# Designing a minibinder against an HK97 gp10 family phage protein

The target is an HK97 gp10 family phage protein from Bacillota.

Target sequence: MNDFASELARELQRYANVVEEELIEAQEEVADIAVDKLKQDSPKKTGGYRKGWRKKKEGNSVIVHNTKGQLTHLLENGHAKAGGGRVPAQVHIRPVEEYVINELPRRIERALE

Starting binder: QSSSFYLRFNLKSGLFSAMNPEIPLEGKKRIIDALAKRGPEGAILAEKLRKAMEENPEEFEKQ

Modelled complex:
Amino acid sequence: MNDFASELARELQRYANVVEEELIEAQEEVADIAVDKLKQDSPKKTGGYRKGWRKKKEGNSVIVHNTKGQLTHLLENGHAKAGGGRVPAQVHIRPVEEYVINELPRRIERALE
Amino acid sequence: QSSSFYLRFNLKSGLFSAMNPEIPLEGKKRIIDALAKRGPEGAILAEKLRKAMEENPEEFEKQ
Repeated sequence: MNDFASELARELQRYANVVEEELIEAQEEVADIAVDKLKQDSPKKTGGYRKGWRKKKEGNSVIVHNTKGQLTHLLENGHAKAGGGRVPAQVHIRPVEEYVINELPRRIERALE
Repeated sequence: QSSSFYLRFNLKSGLFSAMNPEIPLEGKKRIIDALAKRGPEGAILAEKLRKAMEENPEEFEKQ
């Protein structure tokens, strides 16, 4: 299986170079929408956290991240308080991840048409 | 810095979404069907992807 998957990946990569610009545009568009959704849906009471969402190109990848990244896990999953008790989860990332996972194939399909 | 990454798209892996376990099967089929319409090379790759999914489902469907 590993040889087969590696061979297929190389063939896809060669073909992707032919349509590279269209794929980049599709990914950039989805990333832009993801940033906007995160800014709208992030917890508002945590300083400037919701304004910290950024899009970044890293090689051939588009990365969506927060400049206050150390807070993301604490807010998304909740955390224990030092004095006891718990701060509950404030889910805001997972719904955007699900949007991206479902929307990106549609955008890639369009780019290939 | 890198630990703050929550959504990552690999531009070169746009077509690799057909092989990405995180992508729903319906989305994989959309990409494969579109690839199938991109001429002889696309059709060959689409068929290879379809056969790979049929023969090795664990590589394409995780979690």

All structures and outcomes here come from computation, and none was measured in the laboratory.

## The loops and the flank of target Tyr15

Problem: The first step is Leu11Ile, in the loop after the binder's strand. Does moving a side-chain branch matter here?

Solution: The variant ranks about level, so the starting design remains the incumbent, the best so far. Isoleucine keeps leucine's contacts with target Asn60 and Val62 but trades Gln27 and Ser61 for Ile24 and Lys57. Although some packing is lost elsewhere, either hydrophobic shape seems acceptable.

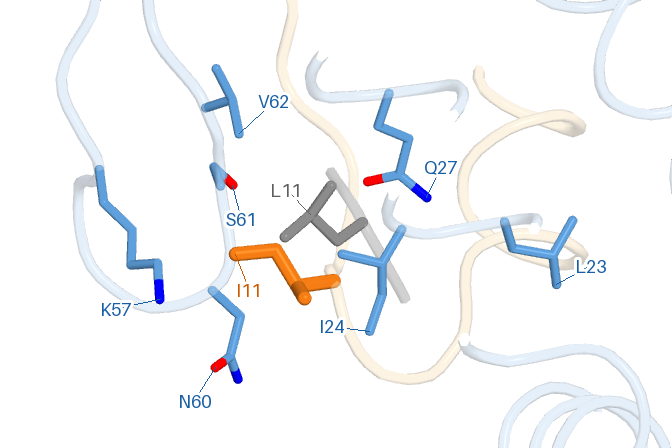
Leu11Ile near target Ile24, Gln27 and Val62, with the old side chain gray, the new one orange and target residues blue. In every panel, a dashed line is a polar contact in that particular model; the text goes by what most predictions agree on, which may be fewer bonds.

Problem: What follows from reversing a charge in the binder's third helix with Glu41Lys?

Solution: It comes out behind in the prediction. Glutamate lies against target Tyr15, whereas the lysine variant has no reliably modelled position. A positive charge may be unwelcome near target Arg14, but that is an inference.

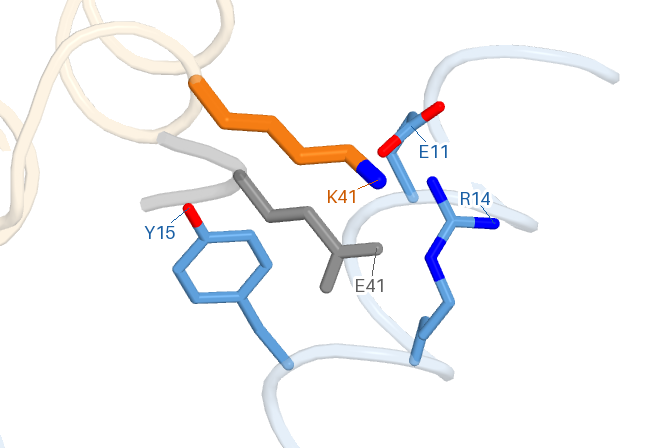
Glu41Lys with target Glu11, Arg14 and Tyr15.

Problem: How does the binder fare with two loop replacements, Ile23Leu/Arg38Tyr?

Solution: It ranks lower. In the incumbent, Ile23 rests on target Ile101 and Pro105, while binder Arg38 hydrogen-bonds to target Tyr15 and the backbone of Leu112. A rigid tyrosine probably cannot reproduce that bridge, but the new complex is uncertain, and either replacement could be responsible.

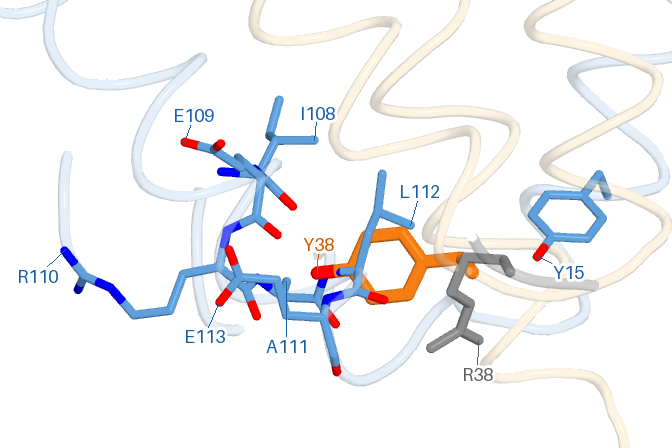
Arg38Tyr near target Tyr15 and Leu112, with the variant overlaid on the earlier design's pose.

## The target's N-terminal helix and the paired strands

Problem: What does Asn56His do in the binder's C-terminal tail?

Solution: This step is computed to be favorable, and His56 joins the incumbent. Asparagine only grazes target Phe4, while histidine settles against it. The flat imidazole ring plausibly offers that aromatic side chain more surface than a small amide does.

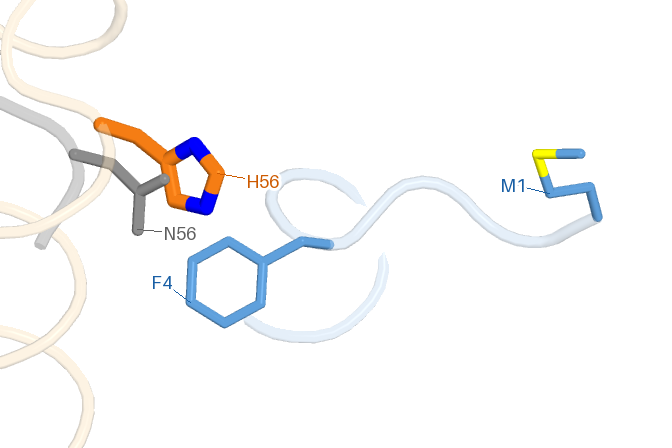
Asn56His beside target Met1 and Phe4.

Problem: Suppose the binder's strand and third helix change together, as Phe9Gly/Glu41Arg. Where does that rank?

Solution: Far below the incumbent. Binder Phe9 had rested on target Val100, and binder Glu41 on target Tyr15; now no convincing complex emerges. Glycine removes a large hydrophobic group and tends to destabilize strands, while arginine repeats the charge reversal tried with lysine. Both may contribute.

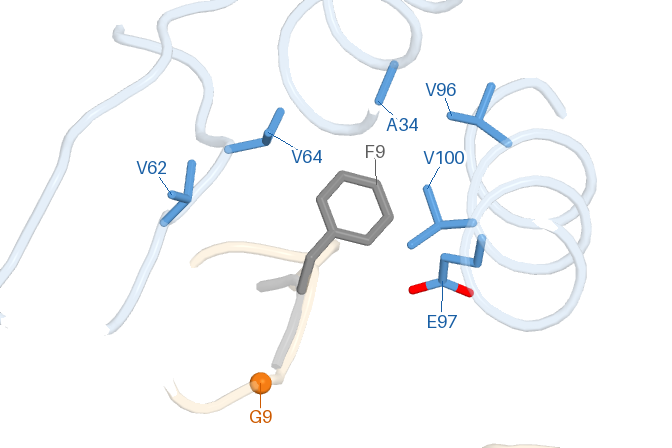
Phe9Gly among target Val62, Val64 and Val100, with the variant superimposed on the earlier design's pose.

Problem: What is the effect of Leu15Val in the binder's first helix?

Solution: The prediction puts valine behind. It keeps target Ala16 and Leu112 as partners but exchanges Tyr15 for Leu12. Its shorter reach may explain the cost, as may its lower preference for helices.

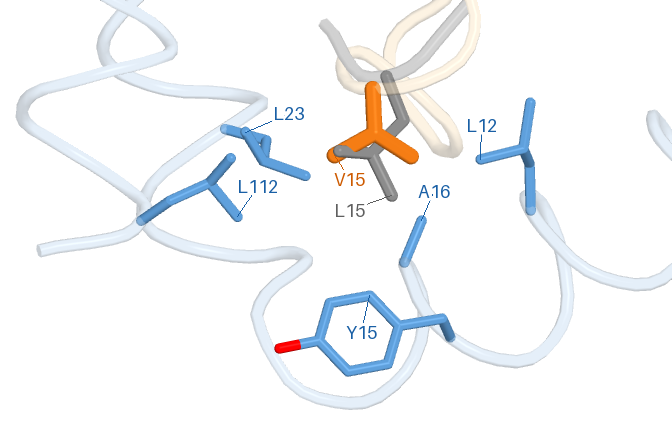
Leu15Val amid target Leu12, Tyr15, Ala16 and Leu112.

Problem: Consider Ser13Asn/Glu59Val, one before the binder's first helix and one in its tail. Which way does the ranking move?

Solution: Higher, and both are carried forward. Binder Val59 nestles against target Ala5, which glutamate hardly reached, and binder Phe9 picks up target Leu104. Binder Asn13, like serine, makes only glancing contacts at this stage. Matching nonpolar valine with alanine is chemically sensible, though this step cannot apportion the credit.

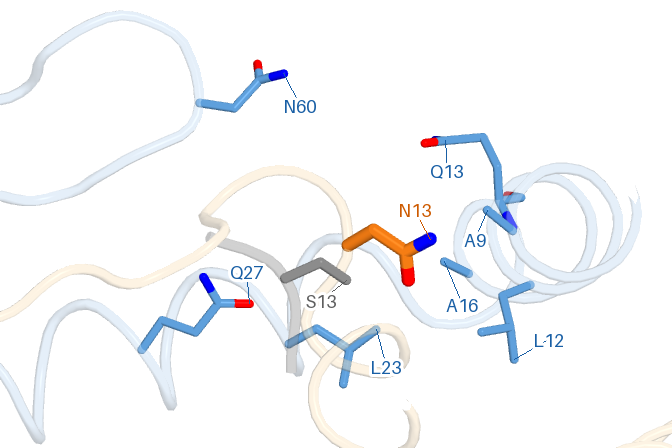
Ser13Asn near target Ala9, Leu12, Gln13 and Gln27.

Problem: Arg8Asn/Lys12Glu removes positive charge from the binder's strand and the following loop. What results?

Solution: The pair is computed to be unfavorable. Yet binder Asn8 gains a hydrogen bond to target Ser61, which arginine only brushed, and binder Glu12 adds one to target Asn60, where lysine simply packed. The contacts do not explain the result, a reminder that added hydrogen bonds need not improve a design.

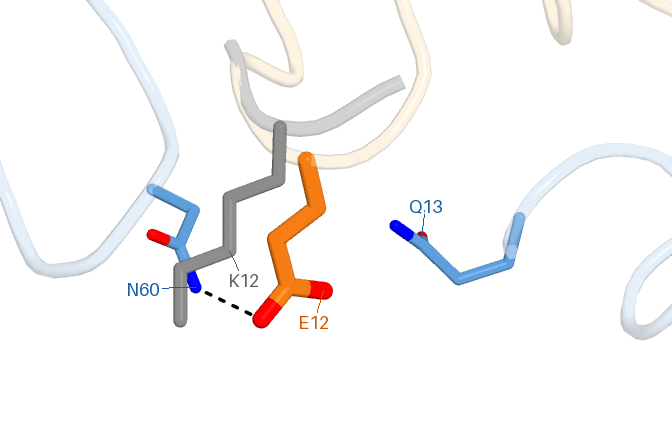
Lys12Glu beside target Gln13 and Asn60.

## The helical faces

Problem: How does Met19Gln, in the binder's first helix, compare with the incumbent?

Solution: It comes out far behind in the prediction. Methionine covers target Leu8 and Leu12, and the glutamine variant cannot be placed with confidence. Since the two side chains are similar in length, the likely difficulty is putting a polar amide on a greasy patch.

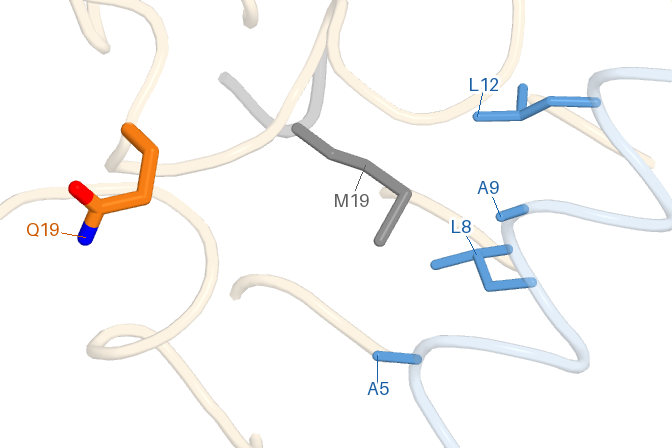
Met19Gln near target Leu8 and Leu12, with the variant mapped onto the earlier design's pose.

Problem: What about exchanging one hydrophobic residue for another in the binder's third helix, Leu45Met?

Solution: Methionine ranks lower. It retains leucine's contacts with target Glu11 and Leu12 but loses Tyr15, which also loses its hydrogen bond from binder Arg38. Leucine's branched shape may support the arrangement around that tyrosine better.

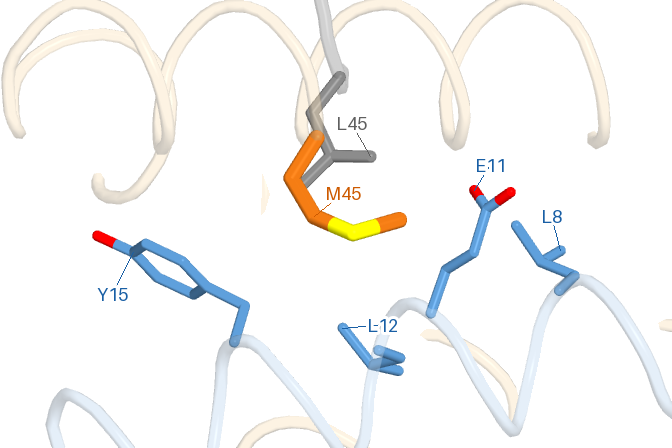
Leu45Met with target Leu8, Glu11, Leu12 and Tyr15.

Problem: Phe16Leu/Ala52Gly shrinks residues in the binder's first and third helices. How does this step turn out?

Solution: It comes out ahead in the prediction and becomes the incumbent. Binder Leu16 reaches target Leu12 as well as Ala9, where phenylalanine met only Ala9. Binder Gly52 largely gives up alanine's contact with target Phe4, but binder Phe60 now meets that ring, and binder Lys48 gains target Leu8. Smaller residues may let their neighbors settle closer, though neither replacement is tested alone.

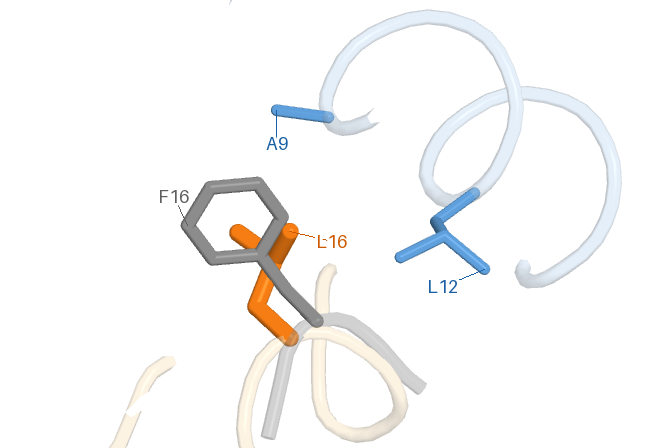
Phe16Leu beside target Ala9 and Leu12.

Problem: Ser17Thr adds a methyl group to the binder's first helix. Does it make a difference?

Solution: Yes, the variant ranks higher, and Thr17 is kept. Serine scarcely reaches target Leu104 and Ile108, while threonine packs against both. The methyl probably fills a small hydrophobic gap.

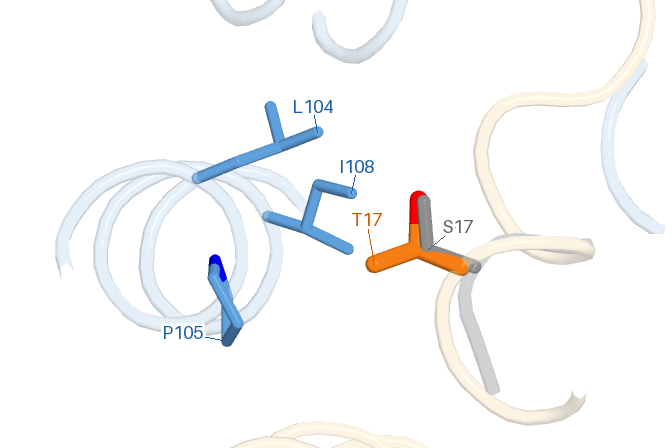
Ser17Thr with target Leu104, Pro105 and Ile108.

## The strand, its adjoining loop and the tail

Problem: What happens with Leu7Ala/Asn13Gly, in the binder's strand and the loop beyond it?

Solution: The combination is computed to be strongly unfavorable. Binder Leu7 pairs its backbone with target Val64 and leans on Val64, Glu97 and Val100; alanine keeps only faint contacts. The incumbent's Asn13 by now hydrogen-bonds to the backbone of target Ala9 and touches Leu12 and Gln13, whereas glycine bonds to the backbone of target Asn60. This suggests that strand and loop have shifted, through either replacement or both.

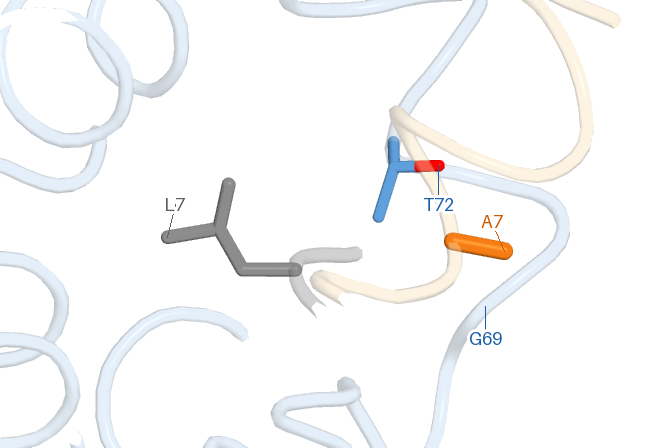
Leu7Ala near target Gly69 and Thr72, with the old binder overlaid on the new pose.

Problem: Asn13Ser/Gly52Ala restores two of the binder's starting residues. How do they do in their new surroundings?

Solution: Together they rank lower. Serine loses asparagine's hydrogen bond to target Ala9 and its packing with Leu12 and Gln13. Binder Ala52 regains target Phe4 while binder Phe60 loses it, hinting that the two compete for that ring. The cost could arise at either site.

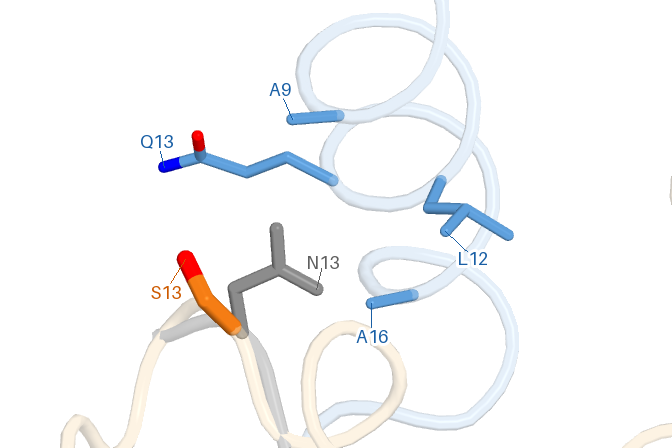
Asn13Ser with target Ala9, Leu12, Gln13 and Ala16.

Problem: What does the prediction make of Glu58Val in the binder's tail?

Solution: The variant falls far behind. Glutamate lies against target Met1, and with valine no dependable arrangement is found. That contact alone hardly explains so large an effect. The same exchange was part of a favorable step at binder position 59, so neighboring sites need not share preferences.

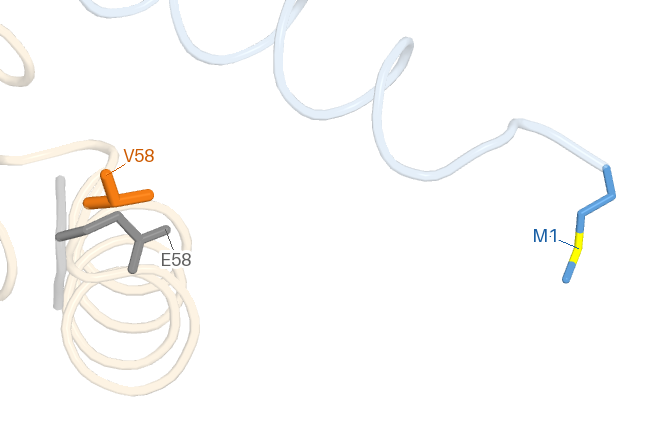
Glu58Val beside target Met1.

Problem: Leu45Phe/Phe60Leu swaps side chains between the binder's third helix and tail. Where does the swap land?

Solution: It ranks much lower. Binder Leu45 had fitted against target Glu11, Leu12 and Tyr15, and binder Phe60 against target Phe4, but the variant's placement is unresolved. Together with the methionine result, this suggests that position 45 is selective about shape, although losing the ring at 60 may also matter.

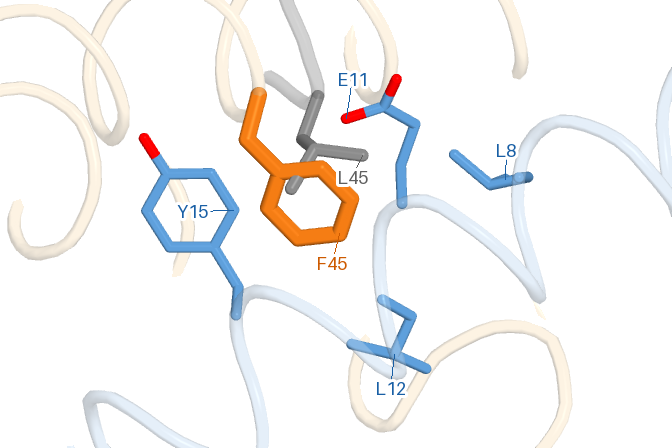
Leu45Phe with target Leu8, Glu11, Leu12 and Tyr15.

## The whole interface

The best design carries Ser13Asn/Phe16Leu/Ser17Thr/Ala52Gly/Asn56His/Glu59Val. It ranks far higher than the start, and its interface is predicted with confidence.

Final binder: QSSSFYLRFNLKNGLLTAMNPEIPLEGKKRIIDALAKRGPEGAILAEKLRKGMEEHPEVFEKQ

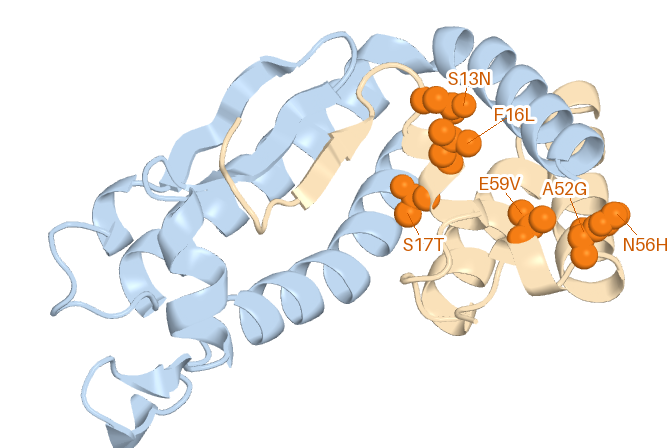
The final complex, with the target pale blue, the binder pale orange and side chains that differ from the start as orange spheres.

The predictions favor a binder strand whose backbone pairs with target Val62 and Val64, with large hydrophobic residues at binder positions 7 and 9 and either leucine or isoleucine at 11. Along the target's N-terminal helix, they favor nonpolar side chains of suitable shape: binder Leu15, Met19 and Leu45. Binder Arg38 and Glu41 complete the surroundings of target Tyr15.

The clearest gains turn glancing contacts into packing, with binder Thr17 on target Leu104 and Ile108, and binder His56 on target Phe4. Binder Asn13 with Val59, and Leu16 with Gly52, are supported only as pairs.

On the binder, the predictions argue against a polar amide at 19, valine at 15 or 58, methionine at 45 and positive charge at 41. Stripping down the side chains at 7 or 9, or removing the positive charges at 8 and 12, also looks costly, though that evidence comes from combined replacements.